Side-chain swaps in a nanobody against a Caulobacter toxin

The starting design is a nanobody that sits against a toxin from Caulobacter, touching it with all three CDR loops. The effects described here, like the structures, are predictions from a model and have not been tested by experiment.

Target sequence: MSHYELTPLARFDMREIWTYTVRQWGRRVADGYIRDLSTTLEKIAREPYVGVAAEWIEEDCRKYVFRSHVIFYTPMKEGVVVARILHQQMDAPSRLG

Starting nanobody: QVQLQESGGGSVQAGGSLTLSCAASGYTFNIVAMGWFRQAPGKENEGVAAISLSYGFTTYADSVKGRFTISRDNAKDTVYLRMNSLKPEDTAIYYCASSRRPSFGFEDYDYWGQGTQVTVSS

Here is the predicted structure of the unmutated complex.
């Protein structure tokens, strides 16, 4: 059965996301966001190649955008290992278009 | 491997201001926090300010609250320490440091810069 594993850093990233979201929009919104994020991680585990290659991080690293965050992960035989969950870059002089 | 490069140190009169910067380079994917530490002659190294690289949560030593501000460039692994209302007791070598560990505060910093001298004269 496919599943995802969180590295200690990815687990920390999720806690930071929850904490920030609680501060900005309250616990109800934060709990919902984390639930939706977890559902997305399960989807990625079932379809490890749904993300795009992020070889500038590591040779086998892939990334998948979920709302305001980018999920960085590595496919494994029975799922994925989530390396980091980072906020999308969003500010002015940097690009992204 | 992460390299840290401080800049912005120097001499200033009491009441003045300085801004230090620290750029991280190398493999920075796993850095979760950056901070500033200082060591005055004959004193122990102490934490000054730290910032999380995710959402910019900050922590300050009591001795600098209201006078120093740590900030980061969202697009780069660069942090700044704006130091206002400087006092002679702020004279020290200031070190930039970064952490790979899933905690926050002044503990467990893994990579350190070479330090930059800040001298505040009366």
């Amino acid at each position: 059965m496919s599943h995802y594993e969180l590295t200690p850093l990815a687990r920390f990233d999720m806690r930071e996301i929850w904490t920030y979201t609680v501060r900005q929009w309250g616990r109800r919104v934060a709990d919902g966001y984390i639930r939706d994020l977890s559902t997305t991680l399960e989807k990625i585990a079932r379809e490890p190649y749904v993300g795009v290659a992020a070889e500038w991080i590591e040779e086998d690293c892939r990334k998948y955008v979920f709302r305001s965050h980018v999920i960085f992960y590595t496919p494994m035989k029975e799922g994925v290992v989530v390396a980091r969950i980072l906020h999308q870059q969003m500010d002015a002089p940097s690009r992204l278009g | 491997q992460v390299q840290l490069q401080e800049s912005g140190g120097g001499s200033v009169q009491a009441g003045g201001s300085l801004t230090l910067s620290c750029a991280a380079s190398g493999y920075t994917f796993n850095i979760v926090a950056m901070g500033w530490f200082r060591q005055a002659p004959g004193k122990e190294n102490e934490g000054v300010a730290a910032i999380s690289l995710s959402y910019g949560f900050t922590t300050y030593a009591d001795s600098v609250k209201g006078r120093f501000t740590i900030s980061r460039d969202n697009a780069k692994d660069t942090v700044y320490l704006r130091m206002n209302s400087l006092k002679p007791e702020d004279t020290a070598i200031y070190y930039c440091a970064s952490s790979r560990r899933p905690s926050f505060g002044f503990e467990d910093y893994d990579y350190w810069g070479q330090g930059t001298q800040v001298t505040v004269s009366s």

Residues are numbered sequentially along each chain, not by an antibody scheme. In CDR1, the binder's F29 lies among target I57, F72, A83 and R84, with a backbone hydrogen bond to R84. Binder Y27 rests on target I57 and hydrogen-bonds to E58, while binder N30 and V32 meet target L9 and F12 respectively.

CDR2 covers a helical stretch of the toxin. Binder S52 and S54 hydrogen-bond to target E16, binder Y55 lies against E16, I17 and Y20 and hydrogen-bonds to H69, and binder F57 spans E16, T19, Y20 and R23. From CDR3, P102 touches target P8 and F12.

Every swap is made in the binder and compared with the working design, meaning the best one so far.

1. Y55 in CDR2 lies against target E16, I17 and Y20 and hydrogen-bonds to H69. Does Y55M impair binding? Result: Yes, predicted binding is badly impaired, and the starting design stays. The model cannot place this variant reliably on the toxin. Methionine has neither a flat ring nor a hydroxyl, so it probably cannot both cover the helix and reach H69.

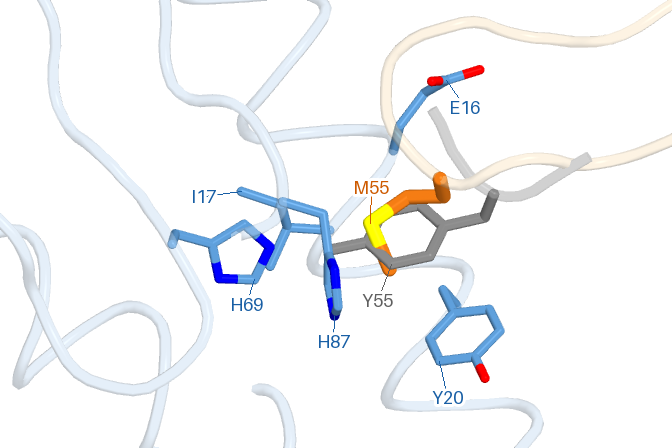
Y55M beside target E16, I17, Y20, H69 and H87, with the old side chain in gray, the new one in orange and target residues in blue. These views use one predicted model apiece and draw its polar contacts as dashes; the text counts only contacts that most of the models share.

2. V32 in CDR1 sits against the ring of target F12. How does V32Q look for binding? Result: Poor; predicted binding deteriorates sharply, and the swap is dropped. No trustworthy docked arrangement emerges. A likely reason is that glutamine puts a longer, polar side chain where a compact hydrocarbon suits the aromatic surface.

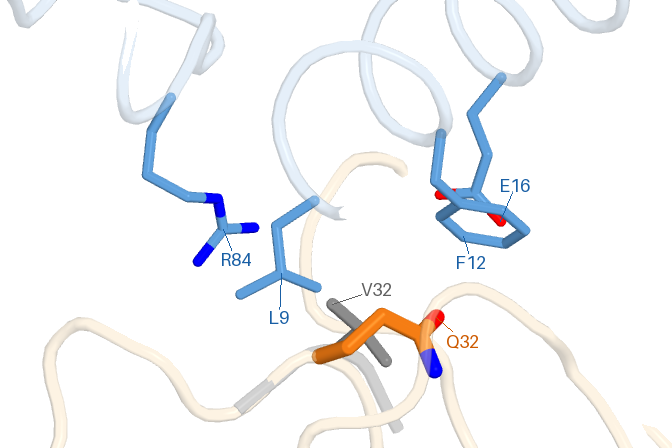
V32Q with target L9, F12, E16 and R84.

3. T28 in CDR1 makes no lasting contact with the toxin. Claim: the T28L variant is a better binder than the working design. Agree or disagree? Result: Agree, it is predicted to bind better, and T28L enters the working design. The leucine just grazes target R95. It may cover a little of the arginine's hydrocarbon stem, but so light a contact does not fully explain the gain.

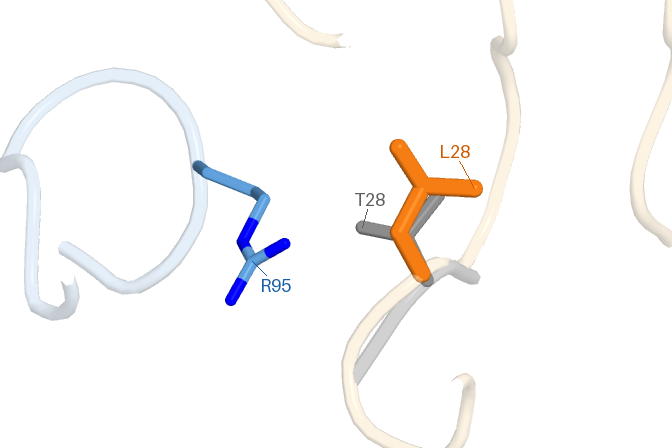
T28L with target R95.

4. F29 in CDR1 nestles among target I57, F72, A83 and R84, and its backbone hydrogen-bonds to R84. Is the F29W variant a poorer binder than the working design? Result: Yes, a far poorer one in the model, so F29 stays. Tryptophan keeps the backbone bond and the contacts with I57, F72 and R84, but leaves A83 and reaches L86 and A92. The larger ring probably cannot seat itself in the same way, and touching extra residues does not compensate.

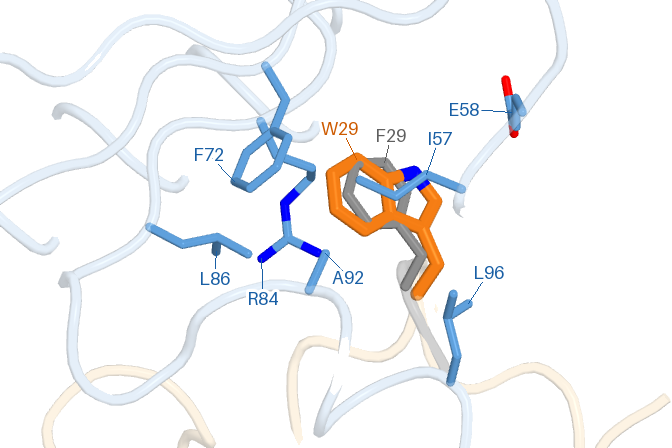
F29W with target I57, E58, F72, R84, L86, A92 and L96.

5. In the working design, P102 in CDR3 rests on target P8, L9 and F12. What is the binding outcome of P102V? Result: A large predicted reduction, and the proline is kept. Valine touches only F12. Elsewhere, binder V32 picks up target L9 and binder F29 loses A83. Proline's ring restrains the backbone as well as offering a nonpolar face, so it may hold CDR3 in a shape that fits this end of the helix.

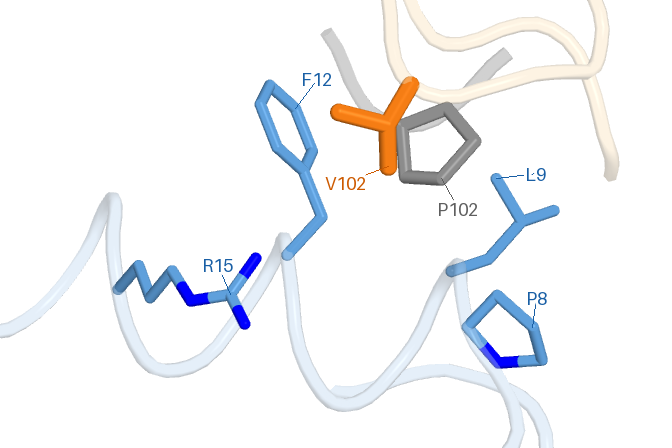
P102V with target P8, L9, F12 and R15.

6. F29 contacts target I57, F72, A83 and R84. Does F29I impair binding? Result: Yes, the model predicts severe impairment, and the swap is set aside. Isoleucine retains I57 and R84, including the backbone bond, but loses F72 and A83. A new contact between the binder's framework R72 and target M90 does not rescue it. The shorter, branched side chain seems unable to fill the space that the phenyl ring occupies.

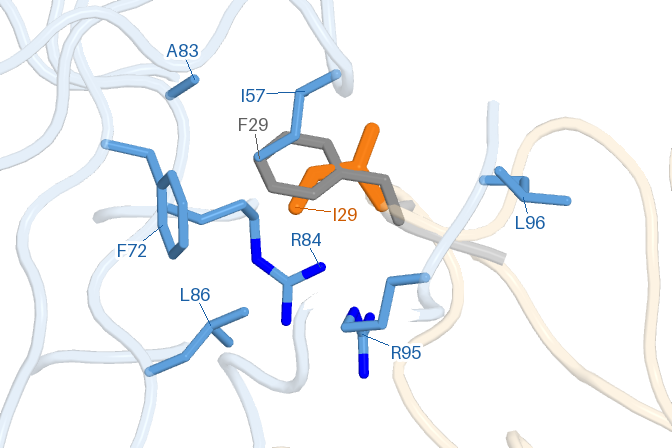
F29I with target I57, F72, A83, R84, L86, R95 and L96.

7. R100 in CDR3 only brushes target L9. How does R100S look for binding? Result: Promising; predicted binding improves, and R100S joins T28L in the working design. Serine has the same faint contact with L9, so the contacts do not account for the improvement. Removing a long, charged side chain that does little at the interface might help the loop settle, though that is conjecture.

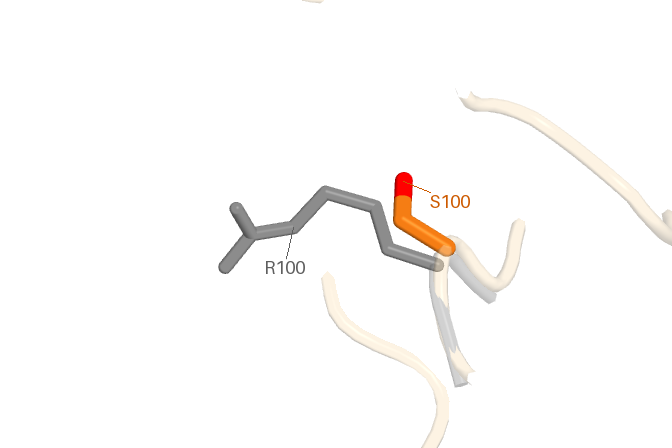
R100S, with no target residue near enough to be drawn.

8. L53 in CDR2 makes only glancing contact with target M90. Claim: the L53N variant is a better binder than the working design. Agree or disagree? Result: Disagree; it is predicted to be about equal, and L53 stays. Asparagine skims M90 just as leucine does. A polar group can replace a nonpolar one here at no clear cost, which suggests that this side chain is at the margin of the interface.

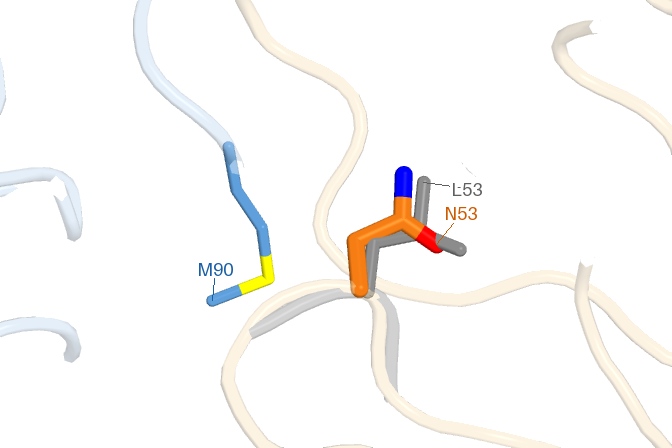
L53N with target M90.

9. L53, with its light touch on target M90, can also be exchanged for its isomer. Is the L53I variant a poorer binder than the working design? Result: No, an equivalent binder by prediction, and the working design is unchanged. Isoleucine also just reaches M90, while neighbouring binder S54 loses its hydrogen bond to target E16. Neither that bond nor the exact shape at position 53 appears to be decisive.

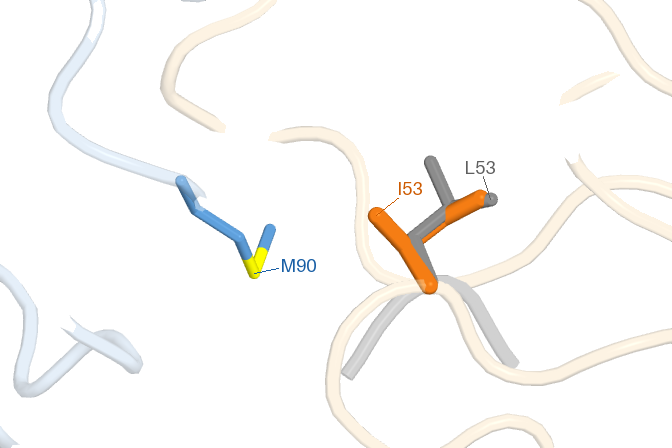
L53I with target M90.

10. Y55 covers target E16, I17 and Y20 and is hydrogen-bonded to H69. What is the binding outcome of Y55L? Result: A steep reduction in predicted binding, so tyrosine remains. Leucine still meets E16 and Y20 but loses I17 and the bond to H69. Over in CDR1, Y27 also loses a hydrogen bond to the backbone of target I57. As with methionine, hydrophobic character alone seems a poor substitute for tyrosine's shape and reach.

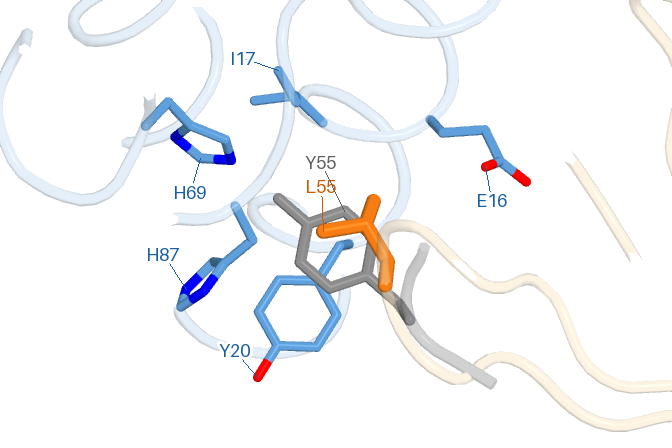
Y55L with target E16, I17, Y20, H69 and H87.

11. In the working design, S52 in CDR2 has only a slight contact with target E16. Does S52R impair binding? Result: No; predicted binding is left intact, but with no gain the swap is not carried forward. Arginine lies against F12 and E16 and forms a salt bridge with E16. Binder F104 gains contact with target R15, while binder S54 loses its bond to E16. The salt bridge may simply trade one partner of E16 for another, and burying charges costs favorable interactions with water.

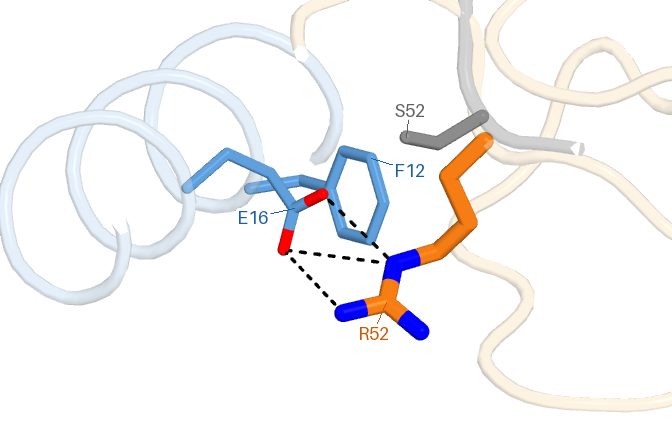
S52R with target F12 and E16.

12. Y55 sets its ring against target E16, I17 and Y20 and hydrogen-bonds to H69. How does Y55K look for binding? Result: Poor; binding is expected to deteriorate greatly, and the working design stands. The model finds no dependable placement for the variant. Lysine could in principle pair with E16, but a flexible, charged chain probably cannot replace the ring beside I17 and Y20.

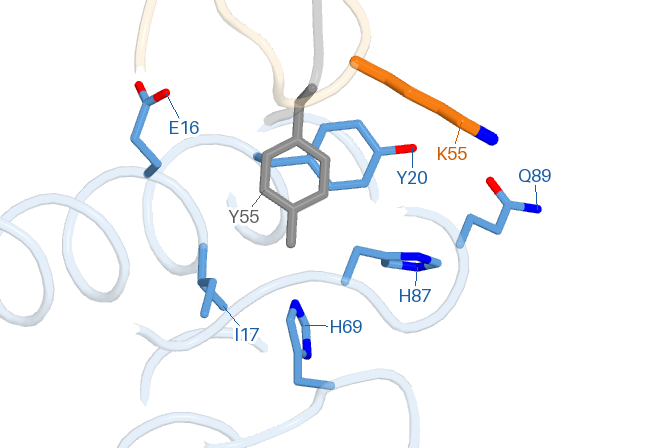
Y55K, with the variant overlaid on the earlier design's pose, beside target E16, I17, Y20, H69, H87 and Q89.

13. In the working design, F29 touches target I57, F72, A83, R84 and L96 and keeps its backbone bond to R84. Claim: the F29L variant is a better binder than the working design. Agree or disagree? Result: Disagree; it is predicted to bind far worse, and it is discarded. Its position on the toxin is too uncertain for contacts to be read. Together with isoleucine and tryptophan, leucine suggests that this pocket selects for a particular size and shape as well as for a nonpolar surface.

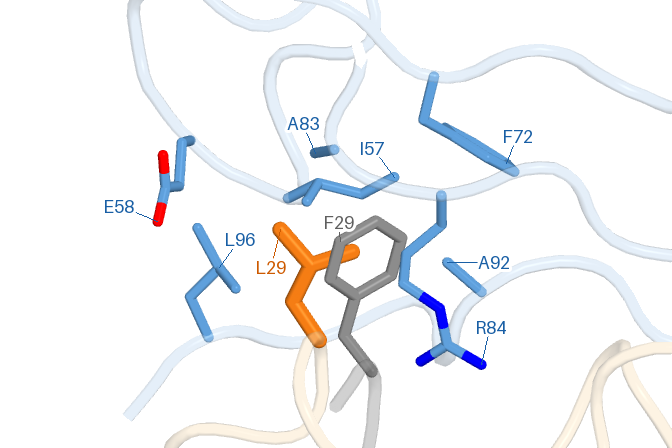
F29L with target I57, E58, F72, A83, R84, A92 and L96.

14. I31 in CDR1 makes only marginal contact with target R84. Is the I31L variant a poorer binder than the working design? Result: No, it is computed to be a better binder, and the working design becomes T28L + R100S + I31L. L31 forms a backbone hydrogen bond to R84. Binder Y55 gains contact with target M90 and framework D77 hydrogen-bonds to target S94, although binder Y27 loses its bond to E58. Leucine branches farther from the backbone than isoleucine does, which may let CDR1 settle into a better fit.

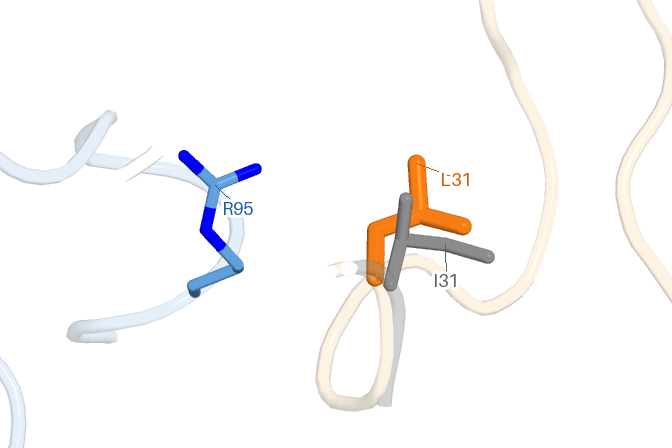
I31L with target R95.

15. F29 still sits among target I57, F72, A83 and R84, with its backbone bonded to R84. What is the binding outcome of F29Y? Result: A large reduction in modelled binding, and phenylalanine is retained. Tyrosine keeps I57, F72, R84 and the backbone bond and touches L96, but loses A83. Binder Y55 also comes away from target H87 and M90. The added hydroxyl probably finds too little room or no polar partner, consistent with a pocket closely matched to phenylalanine.

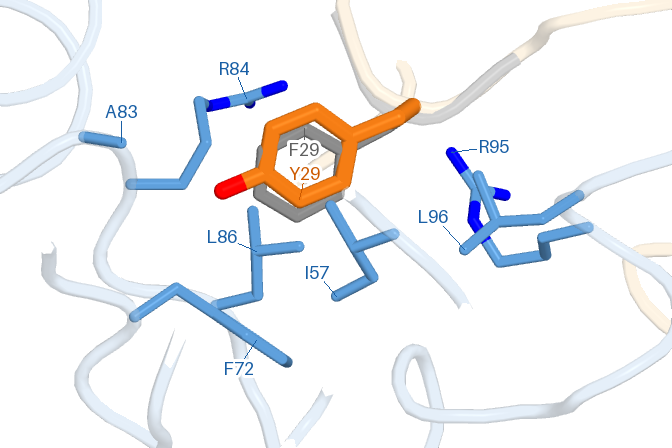
F29Y with target I57, F72, A83, R84, L86, R95 and L96.

16. In the working design, S54 in CDR2 hydrogen-bonds to target D91. Does S54H impair binding? Result: Yes, predicted binding is impaired, so S54 stays. Histidine rests against L86 and M90 but makes no bond to D91, and binder Y55 loses its own contact with M90. The bulkier ring appears to give up a useful polar interaction while competing with its neighbour for the same surface.

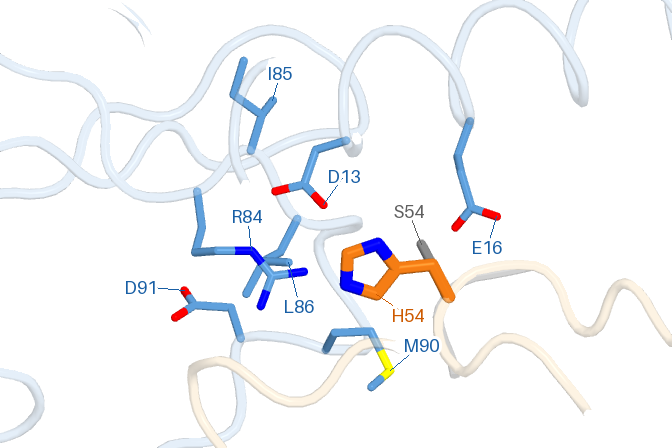
S54H with target D13, E16, R84, I85, L86, M90 and D91.

17. Y55 now contacts target E16, I17, Y20, H87 and M90 and hydrogen-bonds to H69. How does Y55F look for binding? Result: Poor; predicted binding deteriorates, though less than with the earlier swaps at this position, and Y55 is kept. Phenylalanine preserves the helix contacts with E16, I17 and Y20 but loses H69, H87 and M90. Since only the hydroxyl is removed, the comparison suggests that the ring does much of the work and the hydroxyl adds a further hold.

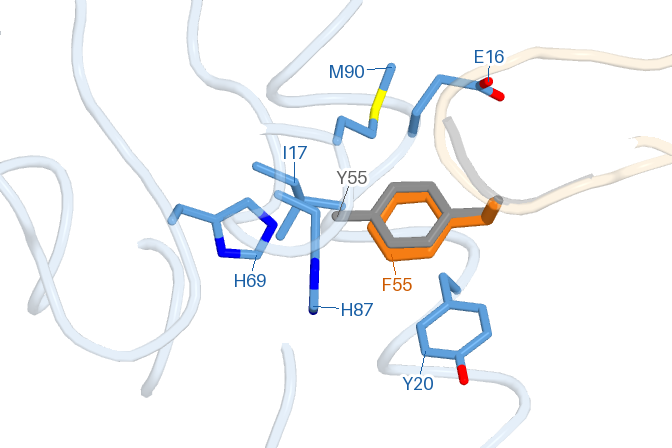
Y55F with target E16, I17, Y20, H69, H87 and M90.

18. Y55 links target E16, I17 and Y20 on the helix with H69, H87 and M90. Claim: the Y55I variant is a better binder than the working design. Agree or disagree? Result: Disagree; the model has it binding much worse, and it is not adopted. Isoleucine reaches only E16 and Y20. Binder S52 gains a hydrogen bond to E16, but binder F57 loses contact with E16, D77 loses its bond to target S94, and P102 loses a backbone bond to target R15. These scattered losses suggest that the aromatic ring helps position the whole nanobody.

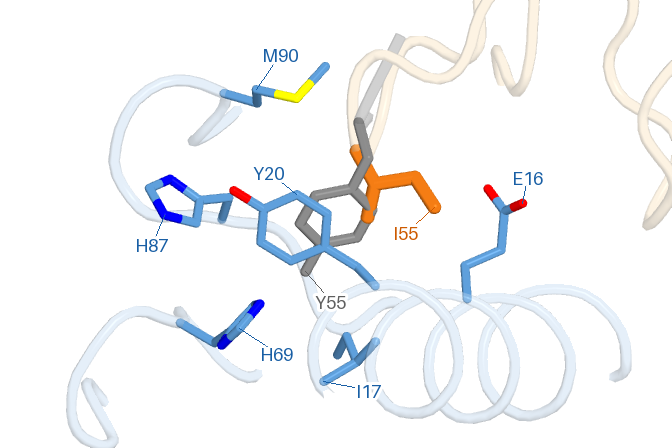
Y55I with target E16, I17, Y20, H69, H87 and M90.

19. N30 in CDR1 lies against target L9. Is the N30P variant a poorer binder than the working design? Result: Yes, it is predicted to be far poorer, and N30 remains. Proline leaves L9, contacts L86 and M90, and makes a backbone hydrogen bond to R84. Meanwhile binder Y55 loses H87 and M90, and binder D77 loses its bond to S94. Proline's backbone restraint probably reshapes CDR1 and shifts how the binder sits.

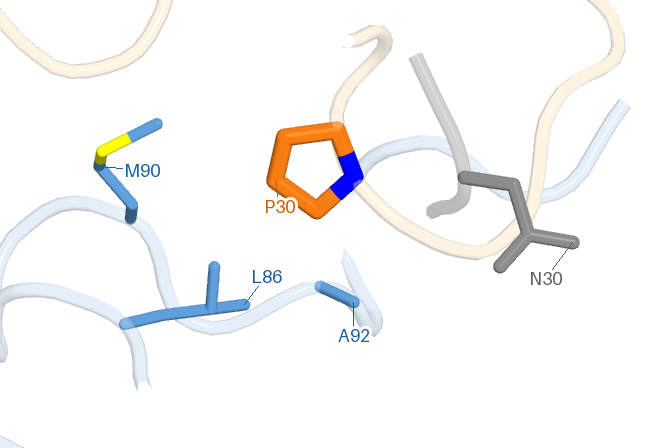
N30P, with the old binder overlaid on the new pose, beside target L86, M90 and A92.

The best design overall is T28L + R100S + I31L. It is predicted to bind far better than the start, and its interface is modelled with confidence.

Final nanobody: QVQLQESGGGSVQAGGSLTLSCAASGYLFNLVAMGWFRQAPGKENEGVAAISLSYGFTTYADSVKGRFTISRDNAKDTVYLRMNSLKPEDTAIYYCASSSRPSFGFEDYDYWGQGTQVTVSS

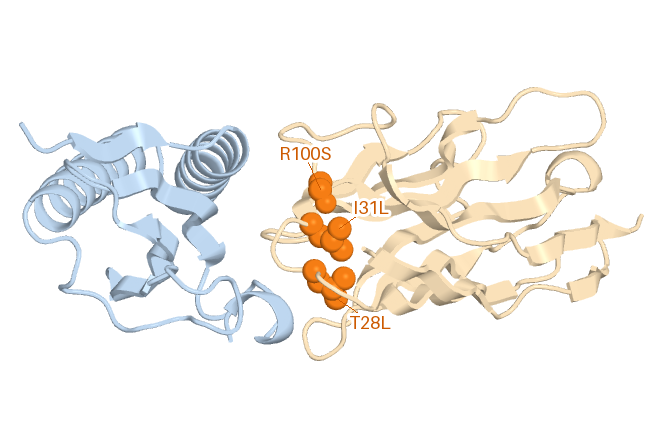
The whole final complex, with the target in pale blue, the binder in pale orange and the side chains that differ from the start as orange spheres.

For this toxin, the predictions favor a binder built around two aromatic anchors. Position 29 needs phenylalanine in the pocket formed by target I57, F72, A83 and R84; larger, more polar and aliphatic replacements all fare far worse. Position 55 needs tyrosine, with its ring on target E16, I17 and Y20 and its hydroxyl bonded to H69. Phenylalanine is the least damaging substitute tried there, but is still a loss.

Around these anchors, the predictions favor compact, nonpolar V32 against target F12, P102 against P8, L9 and F12, N30 beside L9, and a small hydrogen-bonding serine at 54 facing D91. The final model also has binder F57 along the helix, Y27 bonded to the backbone of target I57, and L53 against target R95. From the framework, R72 bonds to the backbone of target M90, though it lies near the like-charged R95, and D77 bonds to S94 and forms a salt bridge with R95. The positions 27, 57, 72 and 77 are not varied here, so their importance is unknown.

The predicted gains come from positions that start with little or no target contact: leucine at 28 and 31, and serine at 100. Positions 52 and 53 tolerate the swaps tried without benefit. The predictions argue against replacing either anchor, putting glutamine at 32 or histidine at 54, adding proline at 30 or removing it at 102. They also warn against judging a swap by its new contacts alone, since even a fresh salt bridge can leave predicted binding where it was.